Q: How does a nanobody grip a patch where greasy leucines and aromatic tyrosines lie among polar side chains and exposed backbone? The target is an HTH LytTR-type domain-containing protein from Kordia.

Target sequence: MKIKRETKSYRQGVLNSDKHIRLGAKHKGAYILKENINYIEANECYTWFHLINGKRFLSCKPIGYYEDELSGNGFLRIHRSYLINLSNLKLYERKYRLVHLKGEITLPVSYRKNNTFSKYLQSA

Starting nanobody: QVQLQESGGGLEQPGGSLRLSCATSGVSGTIFLIGWYRQAPGKQRELVATFIGIGSIKYADFVEGRFTISRDNAKNTVYLQMNGLRPEDTAVYYCHAKALGSESGRVSEYWGQGTQVTVSS

Backbone model:
């Protein structure tokens, strides 16, 4: 049995958009499972997607675009440069405005965002 | 310390309904993520539905609008209303939570013991 995965799956292009996010140009971009994203980082006009496994993918769209696209999926903007996946939170040091995520990742929470972030975690 | 107690599982016919309950107790921190996973025989545990923070609810694609997650904060209970049940929904359903320690800031993860849902003709 031979698998012609690359031509059929991507030509059909029908990945479940609720589970995936598309990075890059249409028809040639990567499809990433939202659950595999650890955090998202602004890089000037581009955006890095950092996966739990340590791989990263670059997108030509700004981080604000993805903040809007991921806003119902448990991603939260904690800094002008960082959007994090709350499912991966390991530790929040409110006093020092730091979050620790899976993979020994430590990121700053901006002064402006710190109270909002703390309140968001208390809603459950 | 935190205890998650599931109930409401059982045997149902295709097209039927069940309501699962997850009562939480022993909370010394803040639960910021709570919901449901399931595990069918021979398969990996998979998300069904979960609350995340203030305003996010996630549903697995296979739910297809048939299940609804809800909560009653006065009772410290999260519910999964399961309608339109199918044989492939047969699994052990687990309550799952993540809590942030109020002083430590450390996230702890908790699982219930599970409740069996069986759907057969």
């Amino acid at each position: 049995m031979k698998i012609k995965r690359e031509t059929k799956s991507y030509r059909q292009g029908v990945l479940n958009s609720d589970k995936h996010i598309r990075l890059g140009a249409k028809h040639k971009g990567a499809y990433i499972l939202k659950e595999n994203i650890n955090y998202i980082e602004a890089n000037e006009c581009y955006t890095w997607f950092h996966l739990i496994n340590g791989k990263r993918f670059l997108s030509c769209k700004p981080i604000g675009y993805y903040e809007d696209e991921l806003s119902g999926n448990g991603f939260l903007r904690i800094h002008r440069s960082y959007l994090i996946n709350l499912s991966n939170l390991k530790l929040y040091e409110r006093k020092y405005r730091l979050v620790h995520l899976k993979g020994e990742i430590t990121l700053p929470v901006s002064y402006r965002k710190n109270n909002t972030f703390s309140k968001y975690l208390q809603s459950a | 310390q935190v205890q998650l107690q599931e109930s409401g599982g059982g045997l149902e016919q295709p097209g039927g309904s069940l309501r699962l309950s997850c009562a939480t107790s022993g909370v010394s921190g803040t639960i910021f993520l709570i919901g449901w996973y399931r595990q069918a025989p021979g398969k990996q545990r998979e998300l069904v539905a979960t609350f995340i923070g203030i305003g996010s609810i996630k549903y697995a694609d296979f739910v297809e609008g048939r299940f609804t997650i809800s909560r009653d904060n006065a009772k410290n209970t999260v519910y999964l209303q399961m309608n339109g049940l199918r044989p492939e929904d047969t699994a052990v359903y687990y309550c799952h939570a993540k809590a942030l320690g109020s002083e430590s800031g450390r996230v702890s993860e908790y699982w219930g013991q599970g409740t069996q849902v069986t759907v057969s003709s």

A: It has to cover the greasy parts while giving buried polar groups partners. Every structure and binding change here is computed, not measured. Numbering runs sequentially along each chain, not by an antibody scheme. Each step changes the incumbent, the best binder so far.

Q: In CDR2, Ile52 rests against target Gly74 and Leu86. Would changing isoleucine 52 to tyrosine give a better binder?

A: Yes, a better one is predicted, and it becomes the incumbent. Tyr52 lies against target Asn73 and Gly74 and makes a backbone hydrogen bond with Tyr120. Binder Glu46 gains a salt bridge to target Lys19. The broad ring may suit this loop better.

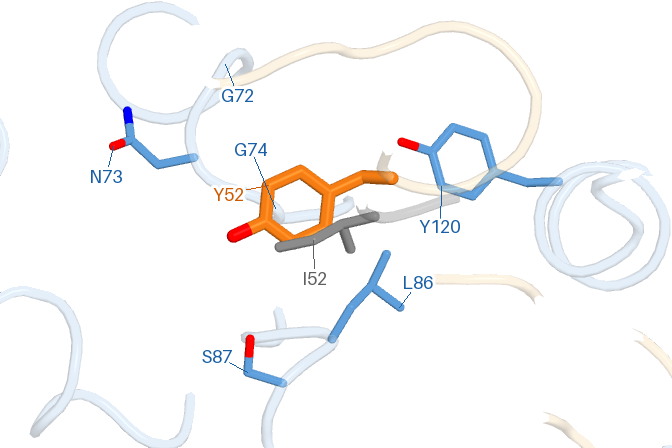
Isoleucine 52 to tyrosine near target Asn73, Gly74 and Tyr120, with the old side chain gray, the new orange and the target blue. Only one of the repeated predictions is pictured each time, with dashes for its possible hydrogen bonds; the description keeps to bonds found in a majority of the models.

Q: Gly53 only grazes target Tyr120 and Ser123. What's the outcome of tyrosine 52 to isoleucine with glycine 53 to proline?

A: A predicted reduction. The binder shifts, Pro53 meets target Leu86, and Tyr52's hydrogen bond and the salt bridge disappear. Losing the ring or stiffening the loop could be responsible.

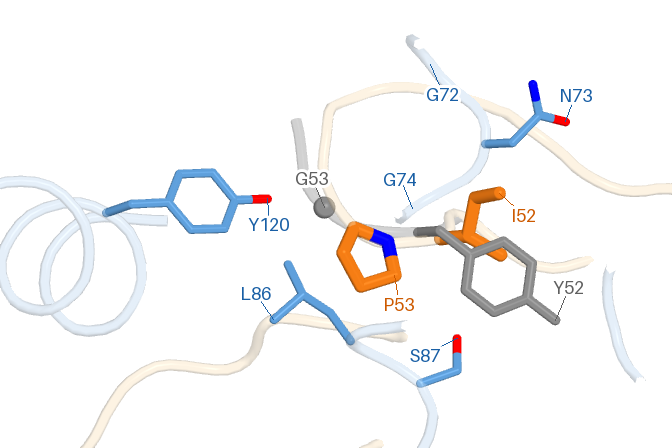
Tyrosine 52 to isoleucine and glycine 53 to proline near target Gly74, Leu86 and Tyr120, with the old binder overlaid on the new pose.

Q: Ile54 touches target Tyr120 and Ser123, while Gly105 in CDR3 hydrogen-bonds backbone to backbone with target Tyr92. Does isoleucine 54 to proline with glycine 105 to aspartate improve sticking?

A: No, predicted binding is far worse. Those contacts survive, but the salt bridge goes. Asp105 also meets target Glu93, so repulsion is possible, though neither change is isolated.

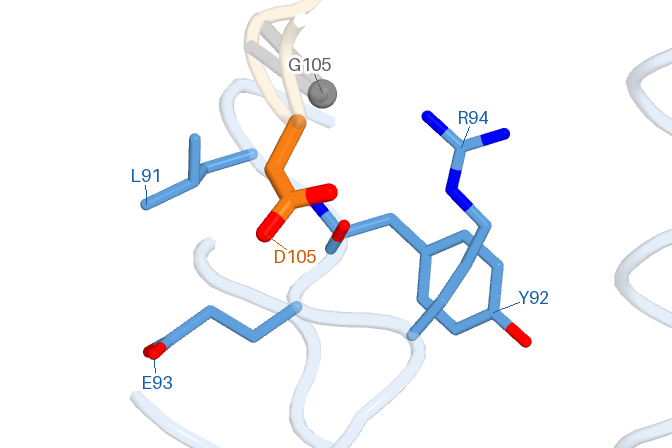
Glycine 105 to aspartate beside target Tyr92 and Glu93.

Q: In CDR1, Thr30 contacts target Gln122, and Phe32 contacts target Leu121. Assess whether threonine 30 to phenylalanine with phenylalanine 32 to valine damages binding.

A: It does; predicted binding suffers badly. Phe30 reaches target Tyr120, Leu121 and Ala124, but Val32 merely brushes Leu86. Relocating the aromatic bulk seems to unseat the binder, which shifts and loses polar contacts.

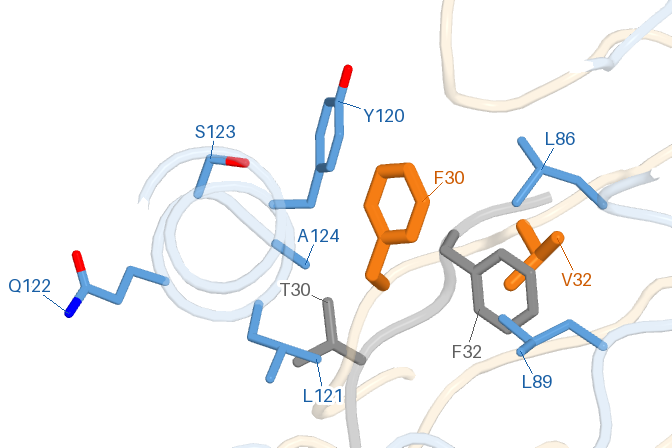
Threonine 30 to phenylalanine and phenylalanine 32 to valine near target Leu86, Leu121 and Gln122.

Q: Leu33 in CDR1 now hardly reaches target Ser87. Would ordering leucine 33 to isoleucine get me a better binder?

A: Yes, according to the prediction, and it is carried forward. Ile33 sits against target Leu86. Branching nearer the backbone probably puts hydrocarbon where that leucine can meet it.

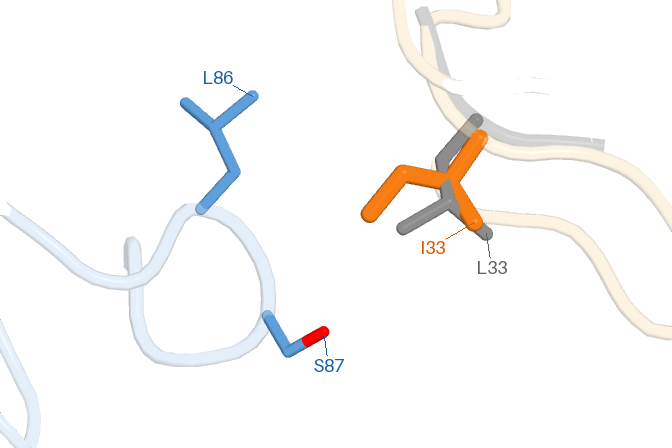
Leucine 33 to isoleucine beside target Leu86 and Ser87.

Q: Phe32 now covers target Leu89 and Leu121. What comes of phenylalanine 32 to methionine?

A: Weaker predicted binding. Met32 keeps both and adds target Leu86, yet the salt bridge and binder Lys58's hydrogen bond to target Asp18 vanish. A rigid ring may position the binder better than a flexible chain.

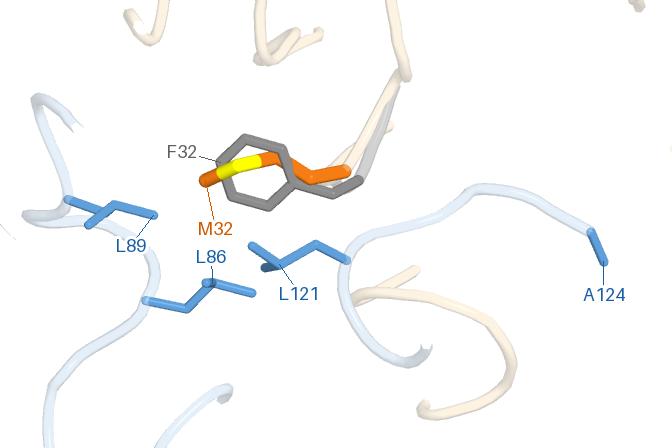
Phenylalanine 32 to methionine among target Leu86, Leu89 and Leu121.

Q: Ile33 contacts target Leu86, and Tyr52 contacts target Asn73, Gly74 and Tyr120. Does isoleucine 33 to methionine with tyrosine 52 to isoleucine tighten the grip?

A: No, it loosens greatly in the prediction. Met33 loses Leu86 and Ile52 keeps only Gly74. Both earlier gains appear undone.

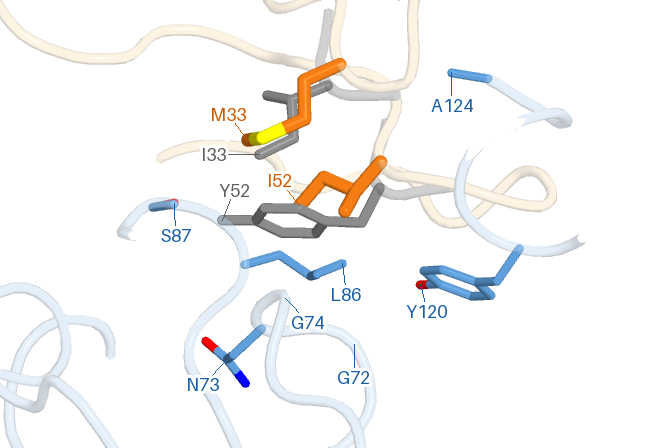
Isoleucine 33 to methionine and tyrosine 52 to isoleucine near target Gly74, Leu86 and Tyr120.

Q: With Ile33 on target Leu86 and Ile54 on target Tyr120 and Ser123, is isoleucine 33 to tryptophan plus isoleucine 54 to leucine damaging?

A: It is; modelled binding suffers. Trp33 touches target Leu86 and Ser87, and Leu54 reaches Lys119, but binder Tyr52 loses its hydrogen bond. The reshaped side chains may displace their neighbours.

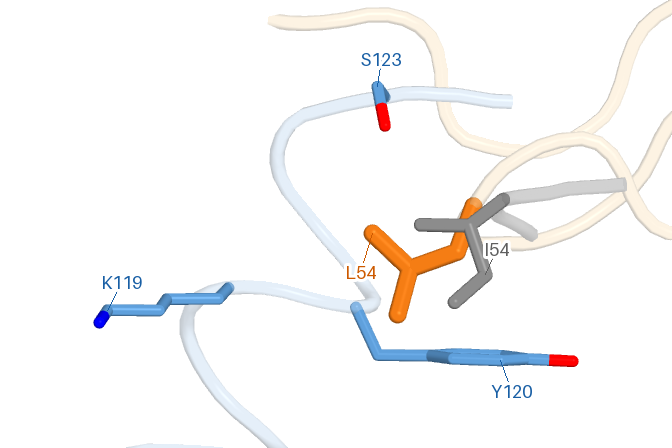
Isoleucine 54 to leucine beside target Lys119, Tyr120 and Ser123.

Q: Lys58 in CDR2 hydrogen-bonds to target Asn73 and Asp18's backbone, close to the like-charged Lys34. Would isoleucine 33 to arginine, at the Leu86 contact, with lysine 58 to arginine be an upgrade?

A: No, the predicted binder is much worse. No reliable binding arrangement emerges, so contacts cannot explain it. Putting charge against a leucine is one plausible cost.

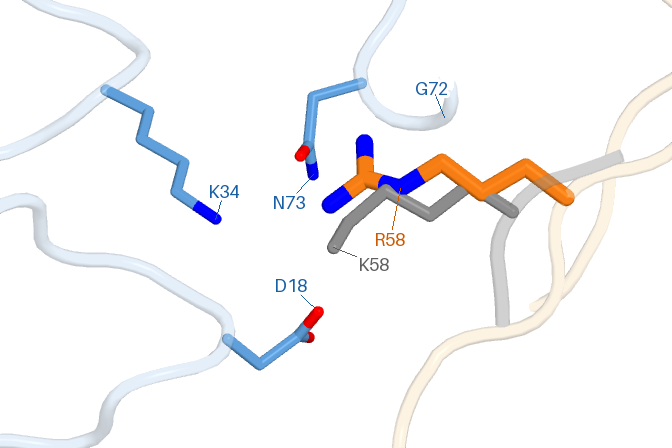
Lysine 58 to arginine near target Asp18, Lys34 and Asn73.

Q: Ser104 in CDR3 just skims target Leu91. What's the outcome of serine 104 to asparagine?

A: No meaningful shift is predicted, so the incumbent stays. Asn104 is equally peripheral, probably facing mostly water.

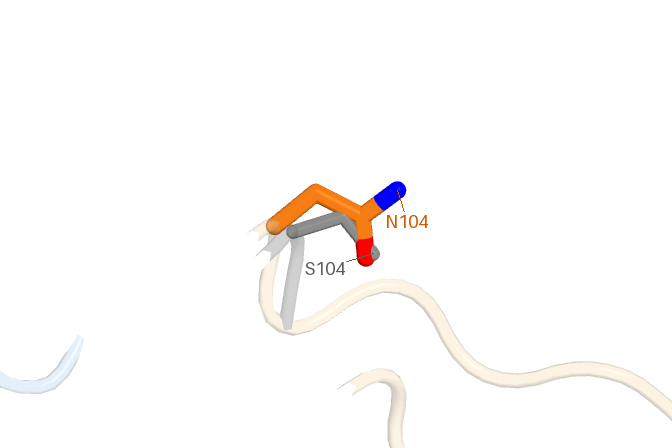
Serine 104 to asparagine, with no target residue close enough to draw.

Q: Ser28 in CDR1 has no lasting target contact, while Ile33 has Leu86. Does serine 28 to threonine with isoleucine 33 to threonine help it stick?

A: No, computed binding falls sharply. Neither threonine holds onto the target, and binder Lys58 loses contacts. Threonine branches like isoleucine but is smaller and polar, making position 33 the likelier cause.

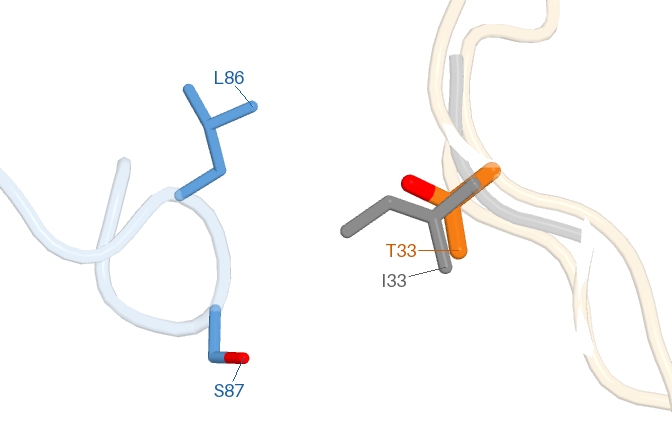
Isoleucine 33 to threonine near target Leu86 and Ser87.

Q: Leu100 in CDR3 lies against target Tyr92 and Leu121. Assess whether leucine 100 to phenylalanine hurts.

A: It does; predicted binding declines. Phe100 keeps both partners and adds target Leu89, so the contacts leave the loss unexplained.

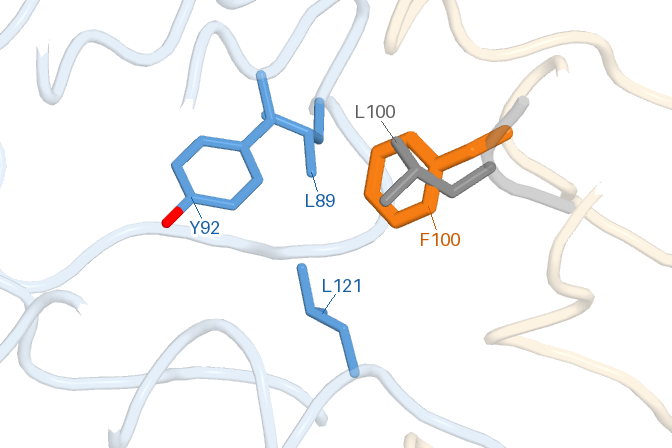
Leucine 100 to phenylalanine among target Leu89, Tyr92 and Leu121.

Q: Val107 in CDR3 touches target Leu89 and Lys90, pairing with the latter's backbone. Would valine 107 to leucine give a better binder?

A: No, a far worse one is predicted, with no trustworthy placement on the target. Valine favors extended strands, so leucine may disturb the pairing or simply not fit.

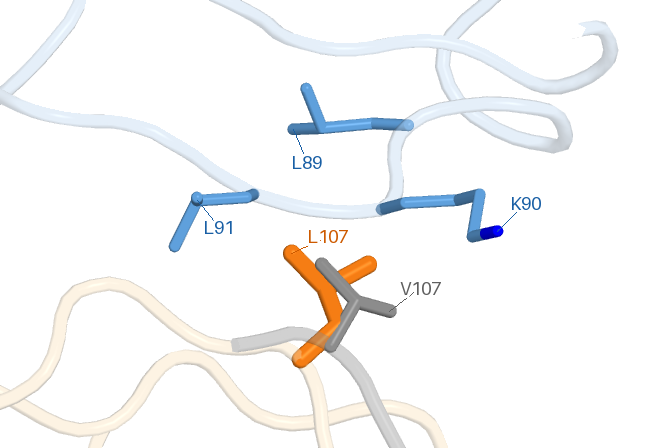
Valine 107 to leucine near target Leu89, Lys90 and Leu91.

Q: Gly105 pairs with target Tyr92's backbone. What results from glycine 105 to isoleucine?

A: A large predicted reduction, although the hydrogen bond remains. Given the aspartate result too, this position may need glycine's small size or backbone freedom.

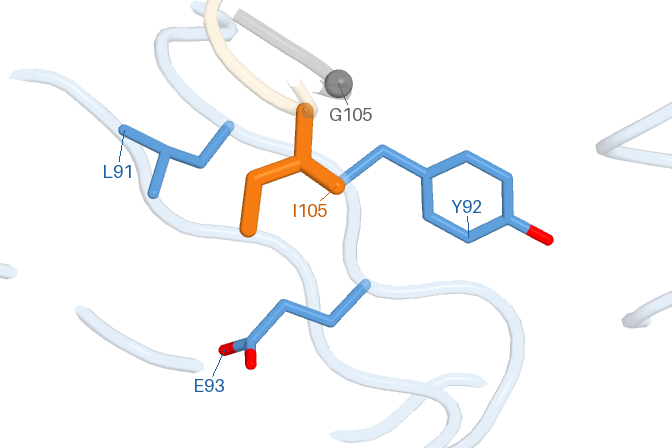
Glycine 105 to isoleucine beside target Leu91, Tyr92 and Glu93.

Q: Lys98 in CDR3 hydrogen-bonds to target Ser87's backbone, and Leu100 touches target Tyr92 and Leu121. Does lysine 98 to leucine with leucine 100 to phenylalanine strengthen binding?

A: Yes, predicted binding improves, and both are kept. Leu98 rests on target Ser87, while Phe100 contacts Tyr92, Leu121 and Gln122. Binder Gly53 takes over the Tyr120 hydrogen bond from Tyr52. Since Phe100 alone fares worse, Leu98 makes the difference, perhaps by removing a partly buried charge or accommodating the ring. It is untested alone.

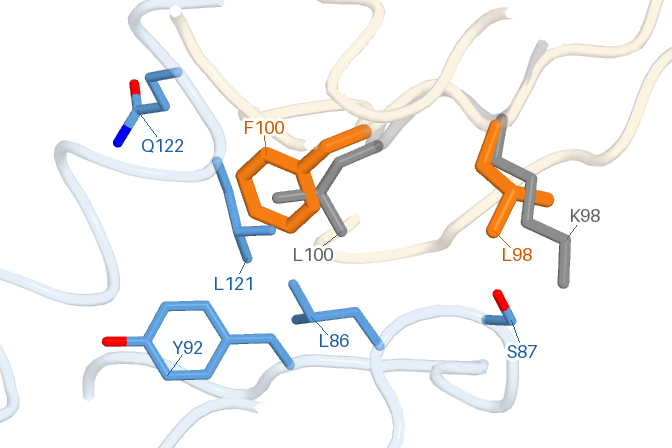
Lysine 98 to leucine and leucine 100 to phenylalanine near target Ser87, Tyr92, Leu121 and Gln122.

Q: Which design is best overall?

A: The one combining Ile33, Tyr52, Leu98 and Phe100. It is predicted to bind far better than the start, with a confidently modelled interface.

Final sequence: QVQLQESGGGLEQPGGSLRLSCATSGVSGTIFIIGWYRQAPGKQRELVATFYGIGSIKYADFVEGRFTISRDNAKNTVYLQMNGLRPEDTAVYYCHALAFGSESGRVSEYWGQGTQVTVSS

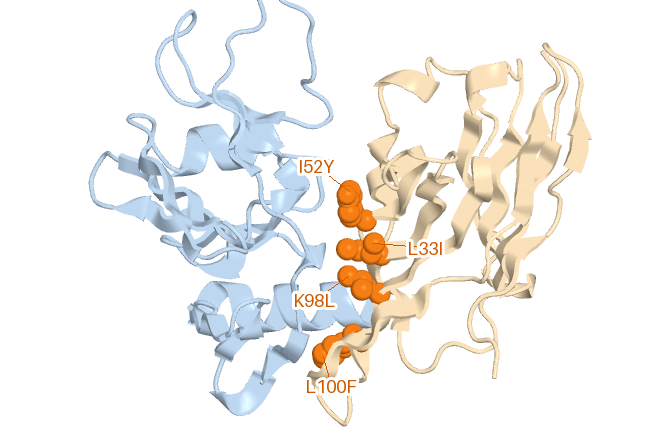
The final complex, with the target pale blue, the binder pale orange and side chains differing from the start as orange spheres.

Q: What does this target want from a binder?

A: The predictions favor well-fitted hydrophobic side chains: binder Phe32 on target Leu121, Ile33 on target Leu86, and Leu98 together with Phe100 toward target Ser87, Tyr92 and Leu121. They favor Tyr52's ring along the target's Gly72 to Gly74 loop, and Gly105 and Val107 pairing with the target strand at Tyr92 and Lys90. Binder Glu46 and Lys58 supply polar contacts to target Lys19 and Asp18, which often disappear in poorer designs.

The predictions argue against enlarging positions 105 or 107, removing the rings at 32 or 52, or adding Phe100 while Lys98 remains. Polar, flexible or bulky replacements for Ile33 also look unpromising, though each comes with another change. Touching more target residues does not by itself improve predicted binding.